A binder for this site on a PepSY domain-containing protein from Xanthomonadaceae has to cover small nonpolar patches set among many acidic side chains, on a surface made of helix, strand and loop. Structures and effects on binding are all computed by a model, and none is measured.

Target sequence: MKSLCAGAALGLAVAAAPAAADPSNKWRIEISSDADSAGTIVFELLPVGGEPIAVAVQVPDETDENDVADLIRDTMEAQLAGRYSVEVDDGEDVLVKKLDGAADFDLRVRESTVADLGINLDRE

Starting binder, a helical protein of 88 residues: QSLEEILIERFESMPEEERREFIERHGRVIERMLRIAREKGNEEEAIEAILDYLEDFAETFYENYRKNPERALLQFMGFEILVEELLQ

Modelled complex:
């Protein structure tokens, strides 16, 4: 178990400056189409006064929009455990909520390689 | 003491319950990928997605470590556990 991550050539590339957005206690991720290719969606959460948190979601080819939402929810729950509440609403929407006492946060799609996937983010 | 040695020491001190919970959470991601692939009739695509998930997890480690060491340490410990589970 030792050495695997330490041996990896993890990039310390220049961090992209977060784009300004209106922080909120809750964000909705709306998936509005099926995935037409396999790919990766990288979400970036920026708590007020904190550092960006990247979450990479892997999407298999031809994943329908409800399964994309489930993948986003499962991945975010796994990587953000204890800090955010993540749930699926209406089958294809993902609600990301900060826990009590945490700072409001910005949410954006930093990048996506999934062809023709409709993703919309909405503050709530 | 190197960063690797620090991370290994923290990982080795992790309680078994925390490791089990991590495996369950990340295992749900992998299980969903397998379920999606079965609906399409090709589990080989799921294997590719699982490998991509592991690679992206490893690639984001240092990005998160510099900014939030405790969160990154939990992700690092979980990555090692997932690799062990997948390689057995």
């Amino acid at each position: 178990m030792k050495s695997l991550c330490a041996g990896a050539a993890l990039g310390l590339a220049v961090a992209a400056a977060p784009a300004a957005a209106d922080p909120s206690n809750k964000w909705r991720i709306e998936i509005s189409s099926d995935a037409d290719s396999a790919g990766t969606i990288v979400f970036e959460l920026l708590p007020v006064g904190g550092e960006p948190i990247a979450v990479a979601v892997q999407v298999p080819d031809e994943t329908d929009e409800n399964d994309v939402a489930d993948l986003i929810r499962d991945t975010m729950e796994a990587q953000l455990a204890g800090r955010y509440s993540v749930e699926v609403d209406d089958g294809e929407d993902v609600l990301v909520k900060k826990l009590d006492g945490a700072a409001d946060f910005d949410l954006r799609v930093r990048e996506s390689t999934v062809a023709d996937l409709g993703i919309n983010l909405d503050r709530e | 003491q190197s960063l690797e040695e620090i991370l290994i020491e923290r990982f080795e001190s992790m309680p078994e319950e925390e490791r089990r919970e991590f495996i369950e959470r990340h295992g749900r991601v992998i299980e969903r990928m397998l379920r999606i692939a079965r609906e399409k009739g090709n589990e080989e695509e799921a294997i590719e997605a699982i490998l991509d998930y592991l690679e992206d997890f490893a690639e984001t480690f240092y990005e998160n470590y510099r900014k939030n060491p405790e969160r990154a340490l939990l992700q690092f410990m979980g990555f090692e556990i997932l690799v062990e589970e997948l390689l057995q």

The binder's helix 2 lies against the target's helix, while helix 3 runs along its strands. Each mutant is compared with the parent, the best design so far. Residues are the binder's unless marked as the target's.

The first mutant carries R66→M in helix 3 and N68→S in the following loop, where neither original residue makes steady contact. Predicted binding is essentially unchanged, and the parent stays. The new side chains do not engage the target either, which probably explains the indifference.

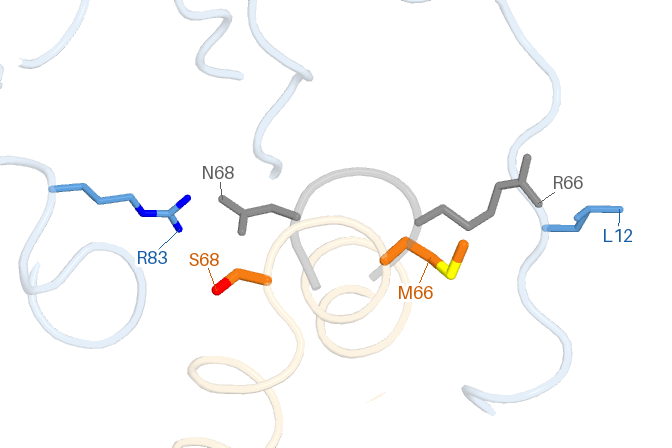
R66→M and N68→S with target L12 and R83; in the close-ups, old side chains are gray, new ones orange and target residues blue. Each close-up shows one of several predicted models, with close polar atoms joined by dashes; the text goes by what most predictions agree on, which may be fewer bonds.

V29→Y, M33→H and N64→Y come next. In helix 2, V29 rests on target D74 and M33 on target Q58, while N64 in helix 3 grazes target I53. Predicted binding is reduced, and the model cannot place the mutant reliably. The rings may fit poorly, but no single swap can be blamed.

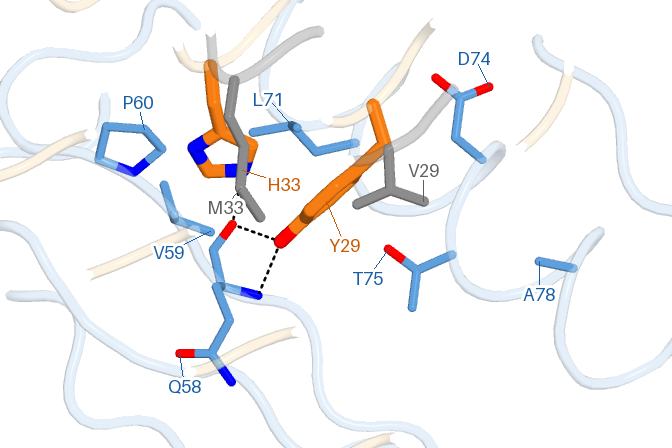
V29→Y and M33→H with target Q58, P60, L71 and D74.

D56→N, T60→V and K67→A all fall in helix 3. D56 lies against target A56 and hydrogen-bonds to target Q58, T60 has no steady partner, and K67 leans on target E51. The trio is predicted to boost binding greatly and becomes the parent. N56 hydrogen-bonds to target T40 and Q58, V60 covers target A54 and A56, and A67 only brushes target E51 and P52. N64 also gains a hydrogen bond to the backbone of target A54. An uncharged amide and a nonpolar valine plausibly suit this strand face, though their shares cannot be separated.

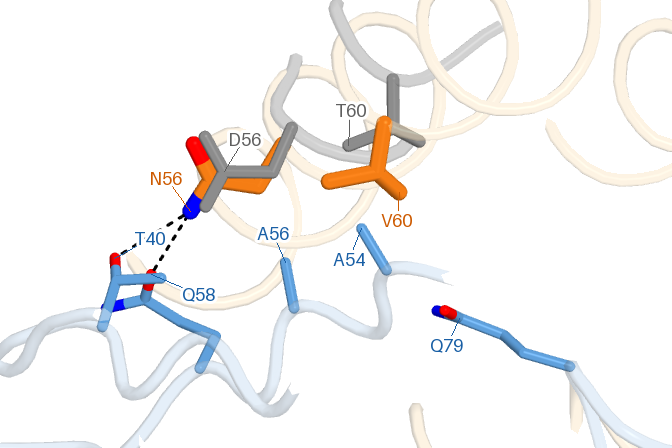
D56→N and T60→V with target T40, A54, A56 and Q58.

N64→D and R71→Q alter two partners of the target's backbone: N64 bonds to target A54, and R71, in helix 4, bonds to target P52 while touching target I53. Predicted binding is sharply reduced. D64 forms a salt bridge with target R83, but Q71 loses contact, and the hydrogen bonds of N56 disappear. Aspartate cannot donate a hydrogen bond as asparagine does, so the strand may lose an anchor.

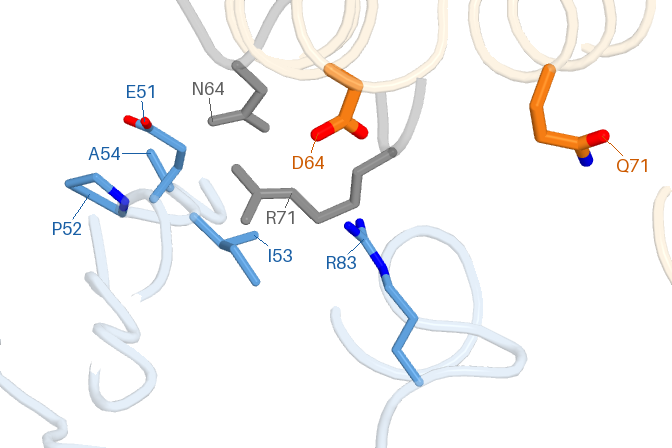
N64→D and R71→Q with target P52, I53, A54 and R83.

In helix 3, A49→G and E63→L replace an alanine touching target P60 and a glutamate that pairs with target R110 near the like-charged target E44. The pair is predicted to diminish binding greatly. G49 hardly reaches target Q58, and L63 lies against target A54 and R110. The lost salt bridge, or a helix loosened by glycine, could be responsible.

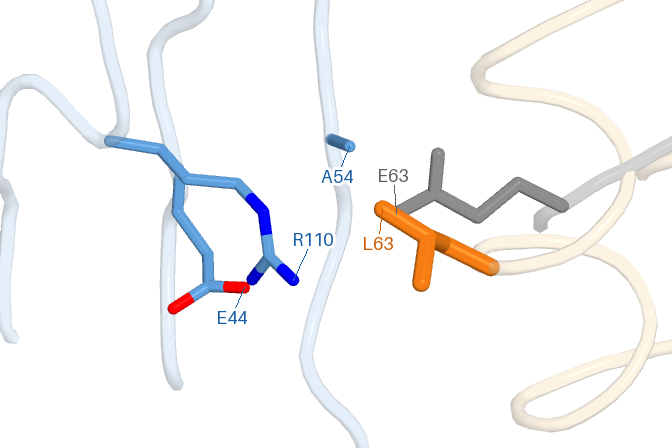
E63→L with target E44, A54 and R110.

I36→R and K40→R sit in helix 2, where I36 nestles among target P60, T63, D67 and L71, and K40 touches target E62. Predicted binding falls steeply, with no dependable docking. Despite the acids nearby, arginine at 36 may be a poor match for proline and leucine.

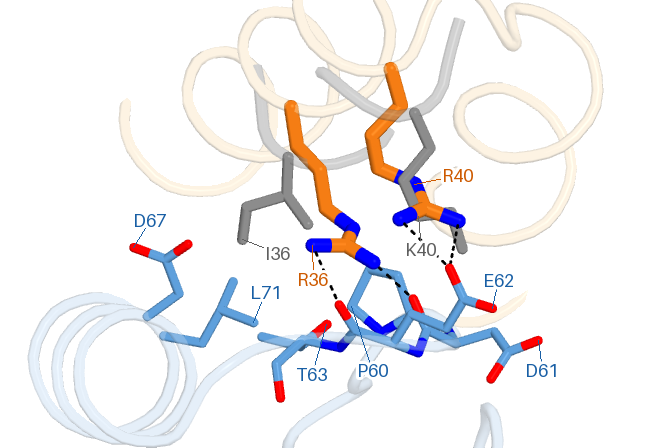
I36→R and K40→R with target P60, E62, T63, D67 and L71.

R28→H and A67→N change a helix 2 arginine paired with target E77 and the alanine near target E51 and P52. Predicted binding is reduced. N67 touches target E51 and bonds to the backbone of target P52, but H28 only skims target D74, and R71 leaves target I53. The new hydrogen bond apparently does not repay the losses.

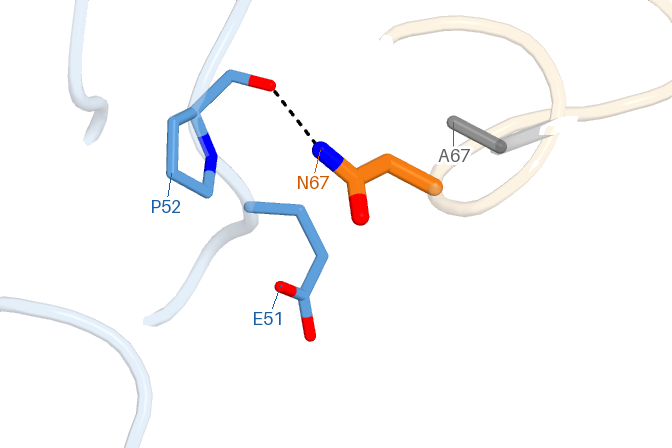
A67→N with target E51 and P52.

Another mutant combines R25→I, I36→M and F57→I. R25 in helix 2 lies on target A78 and A81, I36 in its niche by target P60 and L71, and F57 in helix 3 on target Q79. A large reduction in binding is predicted. The binder shifts, with I25 meeting target E77 and A78, M36 keeping the isoleucine's partners and I57 touching nothing steadily. Losing the reach of R25 or F57 may matter, as may methionine's different shape.

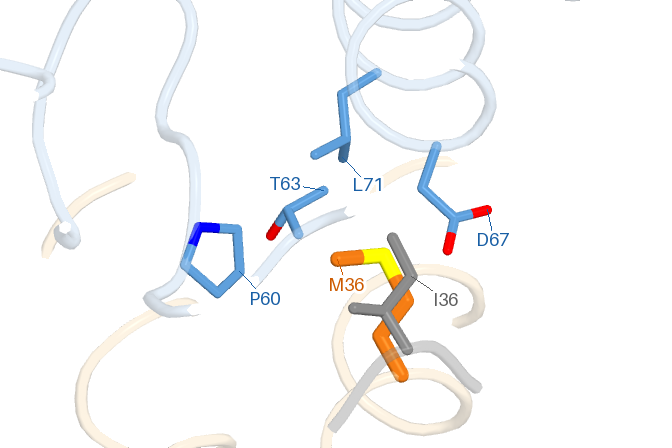
I36→M with target P60, T63, D67 and L71.

V29→A, Y53→N and F57→L shrink side chains that rest on target D74, Q58 and Q79, respectively. Predicted binding is much reduced. In a shifted pose, A29 meets target D74 and T75, N53 bonds to target T40, and L57 moves to target Q58, while I36 leaves target P60. The helix 3 aromatics may help set how the binder sits.

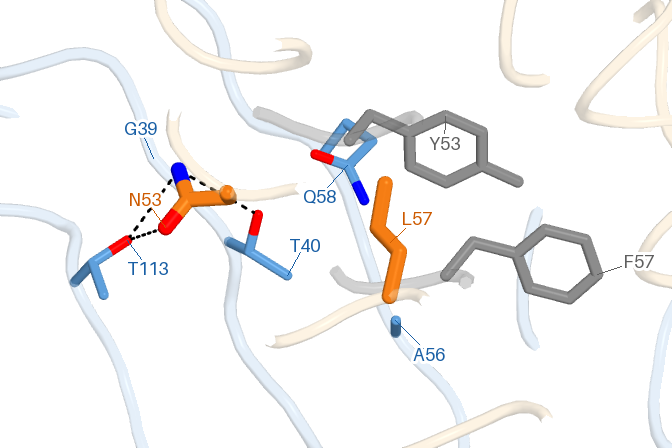
Y53→N and F57→L, with the old binder laid onto the new pose, near target T40, A56 and Q58.

R25→V, I36→K and F57→M revisit the contacts with target A78 and A81, the target's P60 and L71 patch, and target Q79. These swaps are predicted to diminish binding severely, and the placement becomes uncertain. A charge at 36 is again a suspect, although the same positions also fared badly with uncharged replacements.

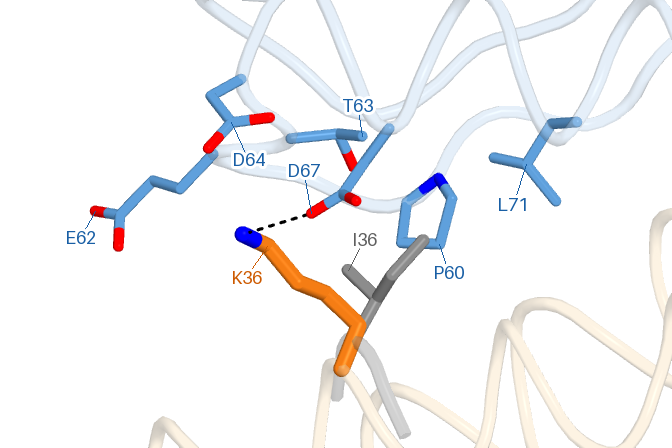
I36→K with target P60, T63, D67 and L71.

With M33→K and N64→L, the contacts in question are those with target Q58 and the backbone of target A54. Predicted binding drops heavily, and no trustworthy arrangement emerges. Lysine brings charge to a partly nonpolar spot and leucine has no hydrogen-bonding side chain, so either could contribute.

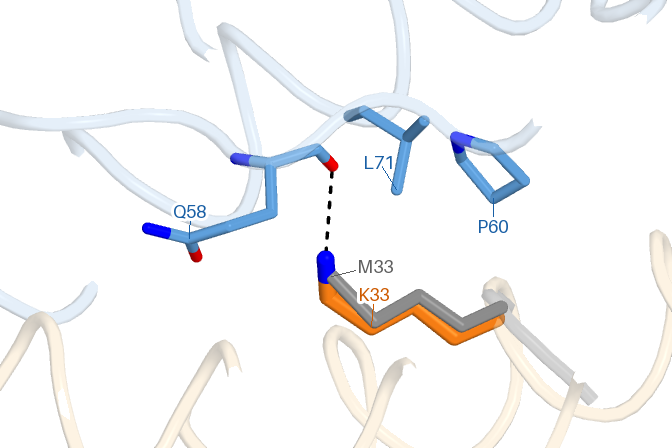
M33→K with target Q58, P60 and L71.

F57→D and A67→L replace the ring on target Q79 and the alanine beside target E51 and P52. Here predicted binding is reduced. Neither new residue holds a steady contact, and the links from I36 to target P60 and N56 to target T40 go. As with the earlier swaps at 57, the loss of the ring is a plausible cause.

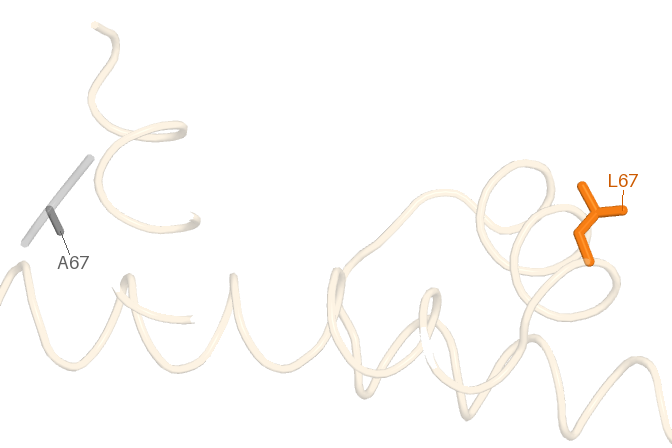
A67→L, with the old binder laid onto the new pose and no target residue close enough to draw.

D52→H and N56→Y lie a turn apart in helix 3, where D52 touches target Q58 and N56 bonds to target T40 and Q58. The result is a strong reduction in predicted binding. H52 still meets target Q58, and Y56 lies over target T40 and A56 without the hydrogen bonds. Bulk seems a poor substitute for those polar links.

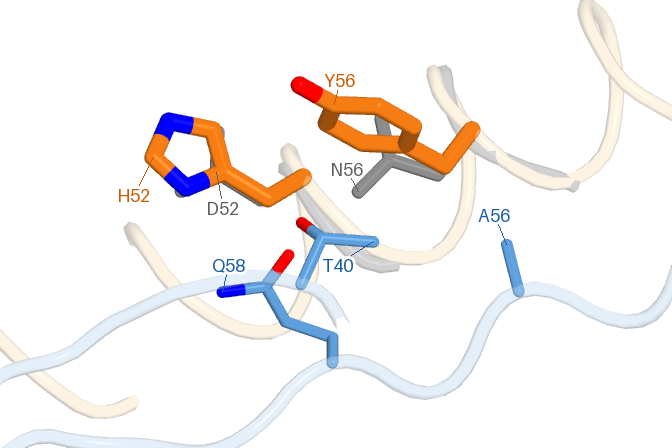
N56→Y and D52→H with target T40, A56 and Q58.

M33→L and D52→S both change neighbors of target Q58. Predicted binding is improved, making this the new parent. Both residues keep that contact, and L33 also reaches target P60 and L71, although V60 slips off target A56. Leucine probably fills the nonpolar patch better, and serine may help by removing a negative charge near an acidic surface.

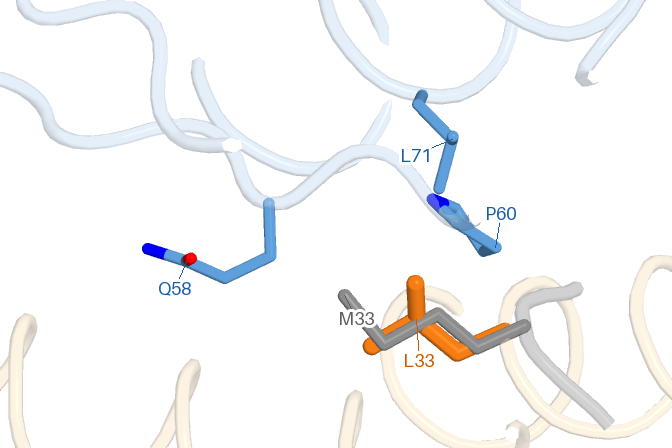
M33→L with target Q58, P60 and L71.

E24→D changes a helix 2 residue with no steady contact, and A49→D one that lightly touches target Q58 and P60. Together they are predicted to boost binding, and both are carried forward. D24 stays out of contact, while D49 hydrogen-bonds to target Q58 and sits against it and target P60. V60 regains target A56 and N68 bonds to target E51, though a few other contacts lapse. D49 is the likelier contributor, since its carboxylate can accept a bond from the glutamine amide.

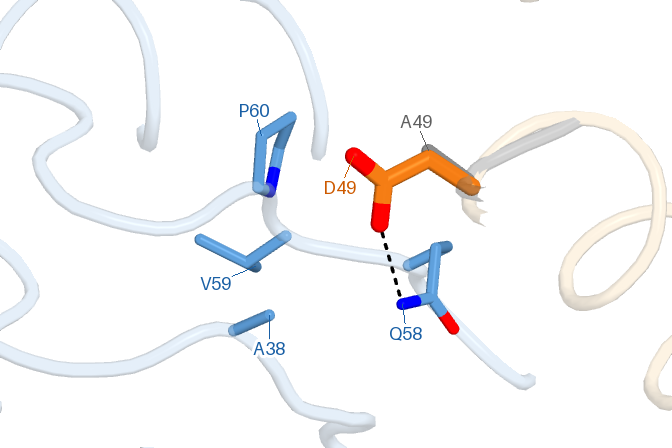
A49→D with target Q58, V59 and P60.

V29→L and N64→A affect the valine on target D74 and the asparagine that touches target I53 and bonds to the backbone of target A54. Predicted binding is greatly reduced, and the model finds no convincing fit. Every replacement at either position has accompanied a loss, suggesting that valine's shape or the asparagine's amide matters, though neither is tested alone.

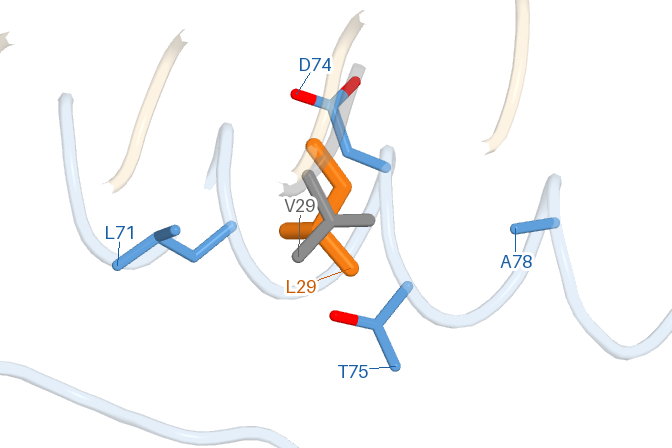
V29→L with target L71, D74, T75 and A78.

H26→F and R66→K change a helix 2 histidine on target A78 and an arginine without a steady partner. The combination is predicted to diminish binding. F26 keeps the same contact and K66 makes none. Elsewhere, V60 loses target A56 and N68 its bond to target E51, while Q75 gains a bond to the backbone of target Q79. These mixed changes give no clear explanation.

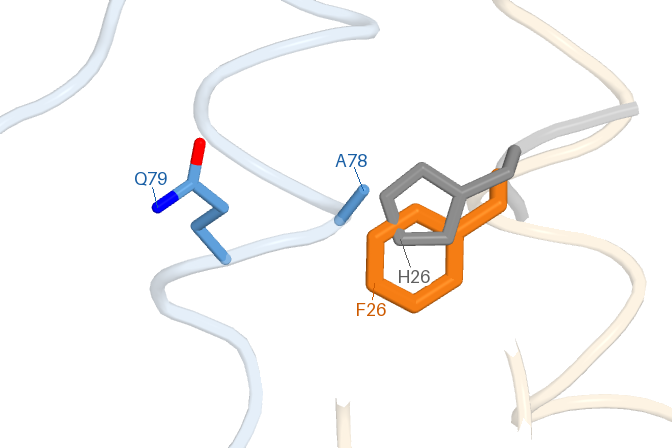
H26→F with target A78 and Q79.

The best design overall carries E24→D, M33→L, A49→D, D52→S, D56→N, T60→V and K67→A. Its predicted binding is greatly improved over the start, and its interface is modelled with confidence.

Final sequence: QSLEEILIERFESMPEEERREFIDRHGRVIERLLRIAREKGNEEEAIEDILSYLENFAEVFYENYRANPERALLQFMGFEILVEELLQ

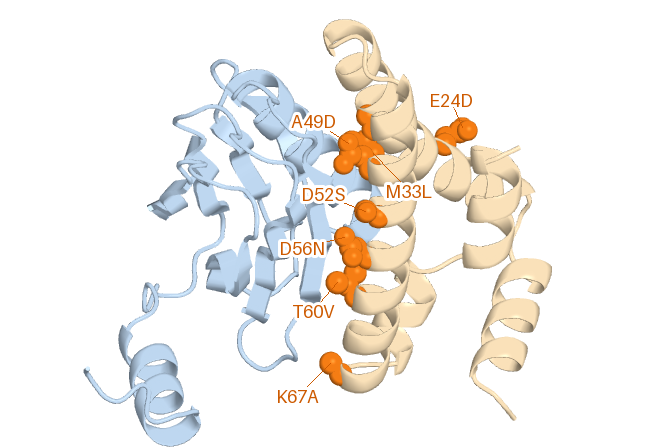
The final complex, with the target pale blue, the binder pale orange and side chains that differ from the start as orange spheres.

Because the swaps come in groups, the preferences at single positions are inferences. Against the target's helix and adjoining loop, the predictions favor branched nonpolar side chains: V29 on target D74, and L33 and I36 on target P60 and L71. Around them, R32 pairs with target D70 and D74, and R25 and H26 cover target A78.

Along the strands, the predictions favor compact polar residues around target Q58 and T40 (D49, S52 and N56), with nonpolar V60 over target A54 and A56 and a small residue at 67. They also favor keeping N64 and R71 as partners for the target's backbone, E63 opposite target R110, and the aromatics Y53 and F57. The changes to avoid are positive charge at 33 or 36, bulky rings at 52 or 56, and trading away the hydrogen bonds to the strands, even for a new salt bridge.